Binder variants against a YdeI/OmpD-associated bacteriocin-protection protein

The target, an Actinomycetes protein or possibly one domain of it: MAILLDELLLPDAAAWRQWLAEHHIDHRGVRLVLHKKGGITTELTYAQAVDEALCFGWIDGQVGRRDDHTYCVRFTPRTARSKWSAKNVANVERLAGSGLMDPAGDAAVRAAKTDGRWDAAYAGQAAAELPQDFLDALAGHPLAQEKLGTLGATERYAIYYRLHAVKGAETRRKKIAEYVARLDAGAGIF

The starting 63-residue minibinder: DDDEEDSITVPVDLKGGEVRVRYKLIRDDDGNVVDVRLVMADQDLTEEEEKFVRYIGRAIFKD

Folding the sequences together gives this model.
């Protein structure tokens, strides 16, 4: 059952940070209103929204329609199932270095460090959220590792999804070998 | 939001930069993804970009 969340339109990143400071403990989430490229509805950018969410242990989710000039992004509290990306890790390190992390964000980071999500994201900067058996298969394949590092978000997501969709250990192993071979040859996966 | 179930937001690399695209997965009675529909993107798309985005959704999700 989908949870219906309220829209939230804020003028800028400072307003979003203040809202999170006041509500991050008790609120189930919001659909944050953002502008499309070229829009002027708000000064709050997606990148700023994600930064502040990281500071308070919140995560972005599904995008949604709003109108010709705006869209919404769901922001909810992180859970033990919430994913961590290499970009999230880099952003947290920057935010912590600037003294911006709230204790709630620190707690979310500690949880990810405890259960391995942080190390997986950090160690595989271009391969964040990719399965460990795939990452292990890349060991000893420096050309494939280099090629993986050049892939955009689309291809990295496709590898993640296609491997998780494969049924059977032998089929999975063959698919992993196929992707490694493609990367080793300097090719993408499409 | 309406179509949250079987709906997923994916980063898609376009010439003008990365956009986030929401797809709805259409399943048969056995749970196999038989079609993928474009719900929205977080930026306006040209006709060529839309064709590419639709292709990518099917390439990633369709069985």

The site has two parts. The binder's strands and adjoining loops meet target strand residues Q62 to R65 and Y71, along with target K36, K37 and Y46. Its helix lies against a largely hydrophobic patch of target T154, Y157, A158, Y161 and F190.

All structures here are modeled, so every effect on binding is a prediction rather than a measurement. Each trial changes the template, the best binder so far, and is compared with it.

1. Q: Binder P11 touches target A153 and T154, R20 rests on target Y46 and V63, and M40 lies along target V63 to R65. What do P11Y, R20L and M40D do together?

A: The predicted effect is negative, and the template stays. No reliable binding arrangement emerges. Replacing a hydrophobic contact with a charge at position 40 may be costly, but the changes cannot be separated.

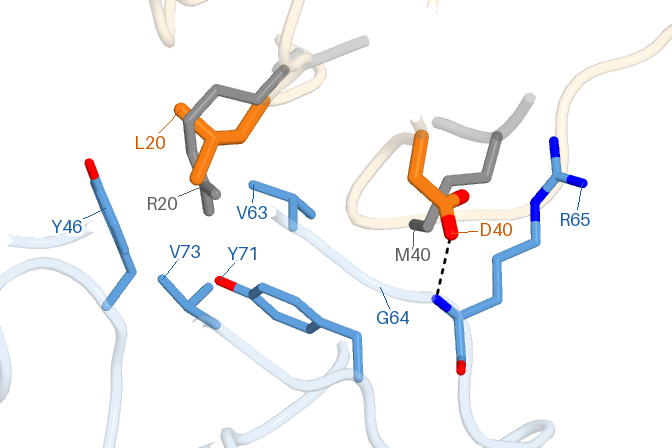
M40D and R20L near target Y46, V63 and R65, with old side chains gray, new ones orange and target residues blue. The close-ups each come from a single predicted structure, whose polar contacts are dashed; only those that persist from model to model count as bonds in the text.

2. Q: Binder E5 has no lasting contact, while A59, in the helix, touches target F190. What follows from E5D and A59V?

A: Predicted affinity hardly moves, so neither is kept. V59 still meets target F190 and adds a backbone hydrogen bond to target R162. Losses elsewhere, including binder E4's salt bridge to target R74, may offset this.

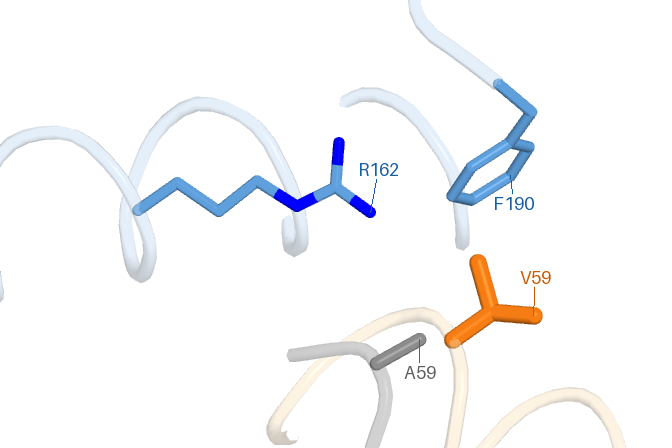
A59V beside target R162 and F190.

3. Q: Binder D13 hydrogen-bonds to target A153 and T154, Q43 engages target K36 and K37, and I60 sits on the hydrophobic patch. How do D13T, Q43W and I60Y fare?

A: The set is predicted to be damaging and is dropped. The binder's placement is too uncertain to read contacts, so crowding by the new rings is only a possibility.

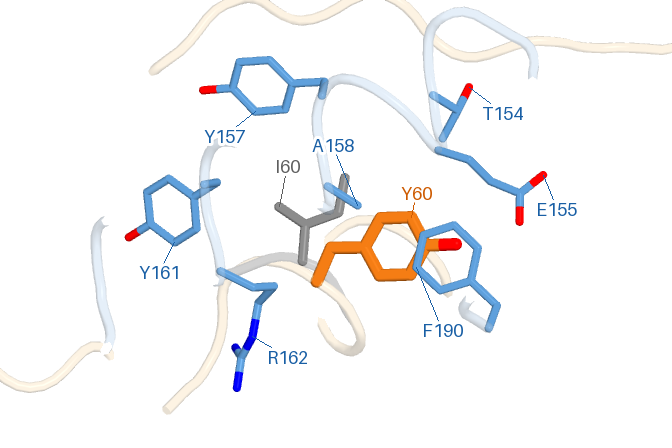
I60Y laid onto the template's pose, near target Y157, A158, Y161 and F190.

4. Q: Binder P11 and D13 meet target A153 and T154, and R20 meets target Y46 and V63. What about P11W, D13N and R20I in these strands?

A: This variant is expected to be a weaker binder, and the template stands. It cannot be placed with confidence. As in trial 1, an aromatic replaces P11, which may have little room around it.

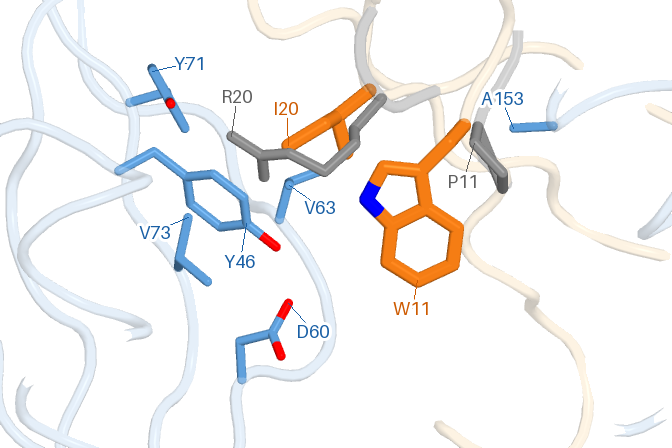
P11W and R20I laid onto the template's pose, near target Y46, V63 and A153.

5. Q: Binder loop residue D44 forms a salt bridge with target K36, and I60 touches target Y157, A158, Y161 and F190. What comes of D44F and I60M?

A: The pair is predicted to be tolerated but is not adopted. The binder shifts, with F44 against target K36 and Y71, and M60 against only target Y157 and A158. The ring's packing may compensate for the lost charge pair.

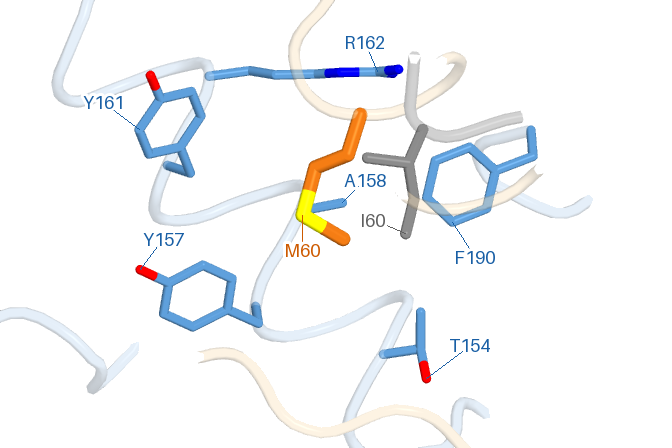
I60M among target Y157, A158, Y161 and F190.

6. Q: Binder E4, in a loop, touches target A2 and pairs with target R74, while R20 lies on target Y46 and V63. Do E4K and R20N matter?

A: Predicted binding is about the same, and the template remains. In a shifted pose, K4 has no steady partner and N20 only grazes target S85 and K87. Neither original side chain seems essential.

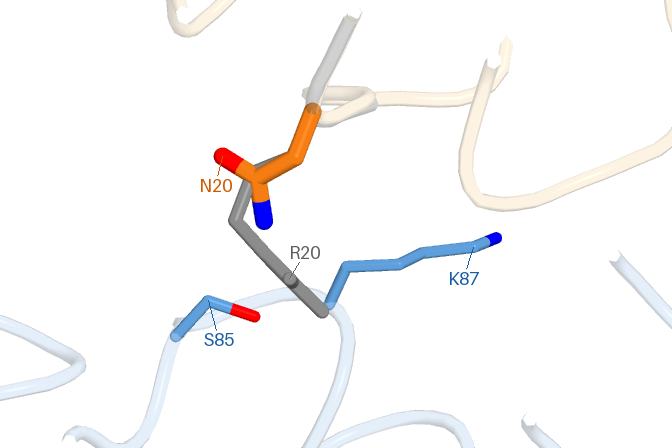
R20N near target S85 and K87, with the old binder laid onto the new pose.

7. Q: Binder R22, on the second strand, contacts target Q62 and hydrogen-bonds to target V63's backbone, while I60 covers the hydrophobic patch. What do R22L and I60M bring?

A: The predicted effect is neutral, so neither carries forward. The binder moves, leaving L22 on target V63 and M60 on target Y157 and A158. These nonpolar side chains may preserve enough packing.

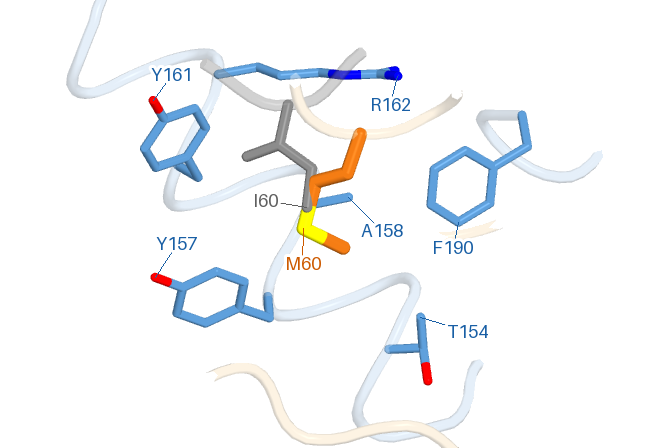
I60M near target T154, Y157 and A158.

8. Q: Binder D13 hydrogen-bonds to target A153 and T154, whereas loop residue K62 has no regular partner. Where do D13I and K62Y lead?

A: Expected affinity stays level, and the template is unchanged. I13 just brushes target T154, and Y62 remains free. A new salt bridge from binder D63 to target R162 may balance the lost hydrogen bonds.

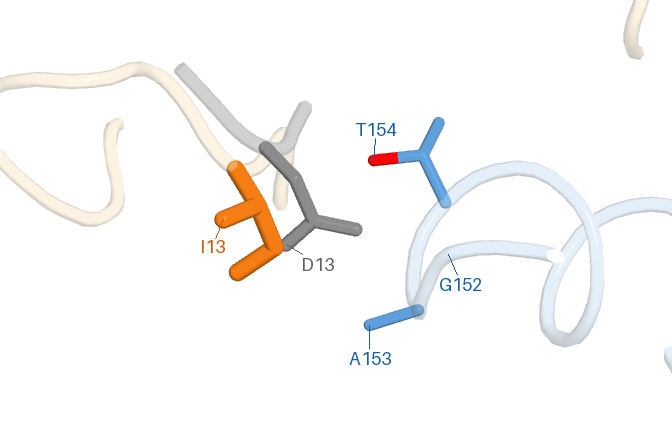
D13I beside target G152, A153 and T154.

9. Q: Binder I8 skims target Q62 and Y157, R20 rests on target Y46 and V63, and loop residue D42 touches target Y71. How do I8V, R20L and D42N compare?

A: Predicted affinity increases, and this becomes the template. V8 stays marginal, L20 keeps arginine's packing partners, and N42 adds a hydrogen bond to target Y71. Binder D3 replaces E4 in pairing with target R74. Neutral side chains may suit this tyrosine-bearing surface, though R20L also appears in trial 1 and no change is isolated.

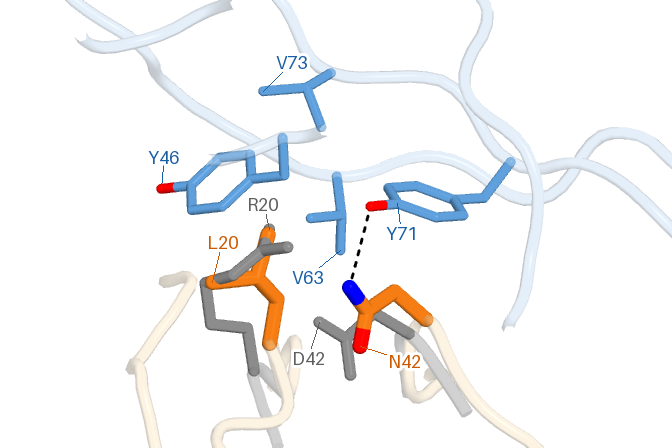
R20L and D42N near target Y46, V63 and Y71.

10. Q: Binder E18, on the second strand, forms a salt bridge with target K87, and A59 touches target F190. What happens with E18I and A59V?

A: Predicted affinity decreases, and both are discarded. I18 scarcely reaches target A153, while V59 meets target F190 and R162. Since A59V is tolerated in trial 2, the missing salt bridge is the likelier cause.

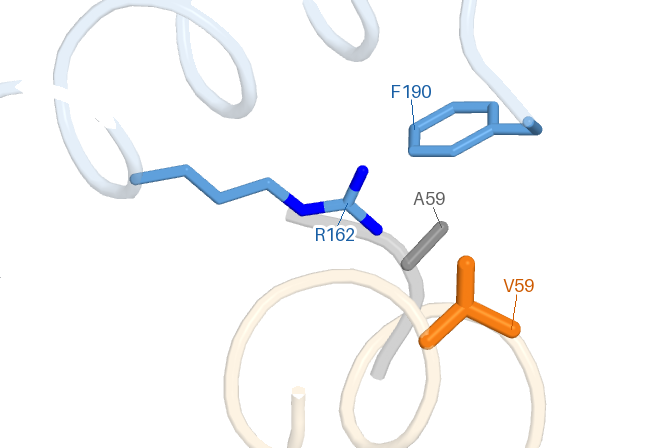
A59V with target R162 and F190.

11. Q: In the binder's loops, D3 pairs with target R74 and N42 hydrogen-bonds to target Y71. What is the effect of D3L and N42H?

A: A weaker binder is expected, so the template holds. L3 lies against target A2, I3 and L4, and H42 touches target Y71 without the hydrogen bond. The added packing apparently does not repay the lost polar interactions.

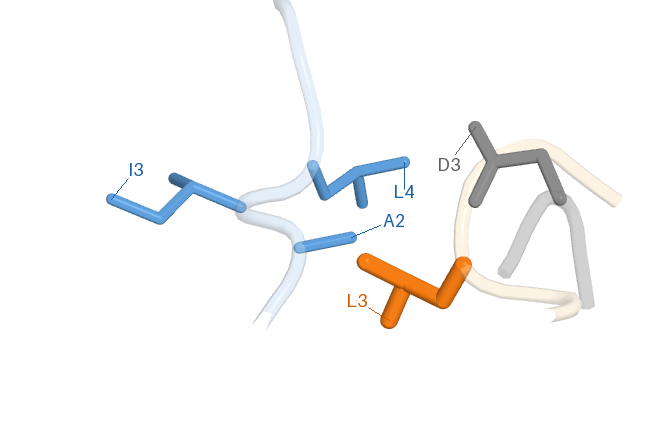
D3L near target A2, I3 and L4, with the old binder laid onto the new pose.

12. Q: The backbone of binder loop residue G16 hydrogen-bonds to target K37, and helix residue I56 touches target T154. What do G16S and I56F yield?

A: The pair is predicted to be advantageous and enters the template. The pose shifts, S16 retains the backbone bond, and F56 settles against target Y157. Contact between aromatic rings is a plausible reason, although serine may contribute.

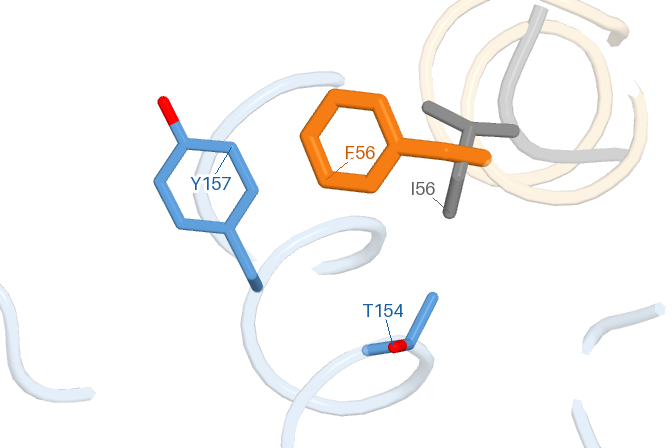
I56F beside target T154 and Y157.

13. Q: Binder E18 pairs with target K87, Q43 touches target K36 and hydrogen-bonds to target K37's backbone, and A59 meets target F190 and R162. What about E18A, Q43M and A59L?

A: The predicted effect is strongly negative, and none is kept. The binder repositions: A18 loses the salt bridge, M43 merely touches target K37, and L59 keeps alanine's partners. The polar losses probably matter, though leucine's bulk may too.

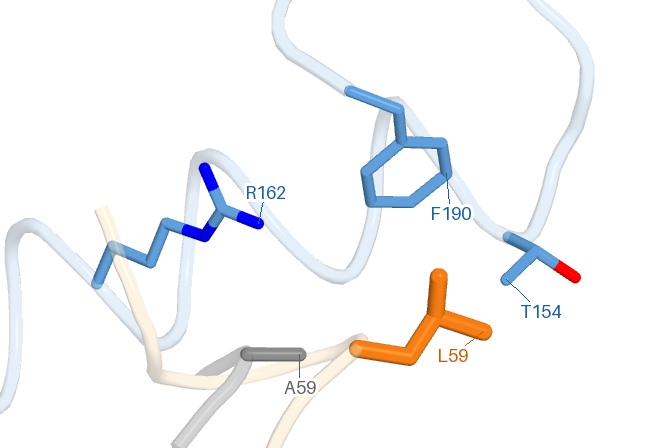
A59L near target T154, R162 and F190.

14. Q: Binder A59 meets target F190 and R162, and I60 lies on target Y157, A158 and Y161. How do A59V and I60M behave together?

A: The variant is expected to be a stronger binder and becomes the template. V59 additionally reaches target T154 and E155, while M60 keeps isoleucine's partners and adds a backbone hydrogen bond to target R162, which also pairs with binder D63. Neither change accompanies a gain earlier, so the benefit may depend on their pairing or on the updated template, with F56 nearby.

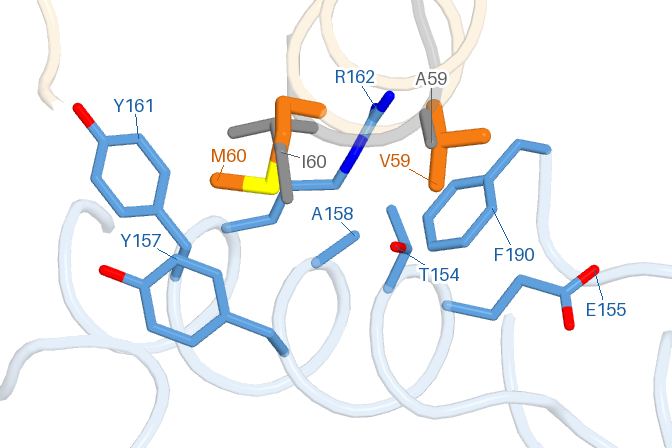
I60M and A59V among target T154, E155, Y157, Y161, R162 and F190.

15. Q: Binder K15 has no stable contact, Q43 engages target K36 and K37, and helix residue F61 rests on target Y161. What results from K15P, Q43V and F61L?

A: Predicted affinity falls, and the template is retained. P15 and V43 make no lasting contact, L61 only grazes target R162, and binder D63 loses its salt bridge. The smaller side chains at 43 and 61 may fall short of their former partners.

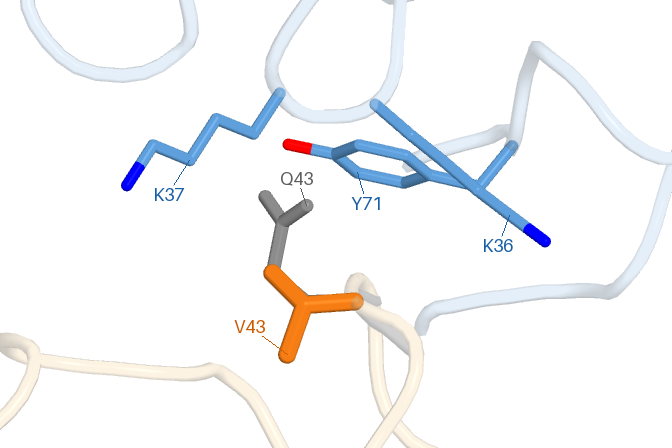
Q43V near target K36, K37 and Y71.

The best design comes from trial 14 and carries I8V, G16S, R20L, D42N, I56F, A59V and I60M. Its interface is confidently modeled, and it is predicted to bind far better than the start.

Its sequence: DDDEEDSVTVPVDLKSGEVLVRYKLIRDDDGNVVDVRLVMANQDLTEEEEKFVRYFGRVMFKD

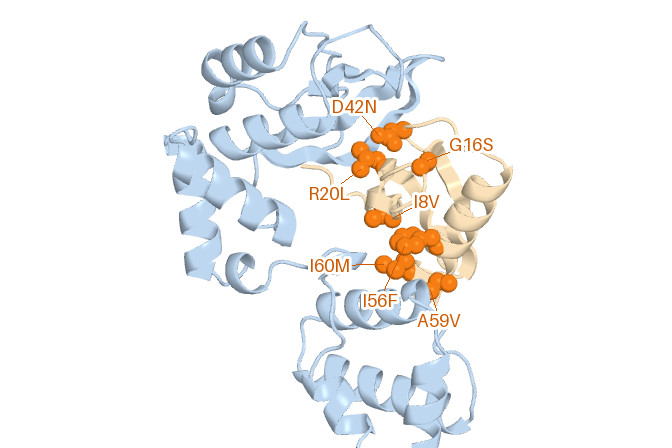
The whole final complex, with the target pale blue, the binder pale orange and side chains that differ from the start as orange spheres.

On the target's helical patch, the predictions favor a hydrophobic binder face: aromatics at 56 and 61, and valine at 59 with methionine at 60. Nearby, an acidic residue at 63 pairs with target R162. Along the target's strands, they favor hydrogen bonds from binder S7, T9 and V39, packing from M40, and a neutral amide at 42 for target Y71, with leucine at 20 against target Y46.

They also favor keeping binder E18 for target K87 and Q43 for target K37's backbone. Replacing either with a nonpolar residue, placing an aromatic at 11 or putting an acid at 40 is best avoided, although each caution rests on changes made in combination.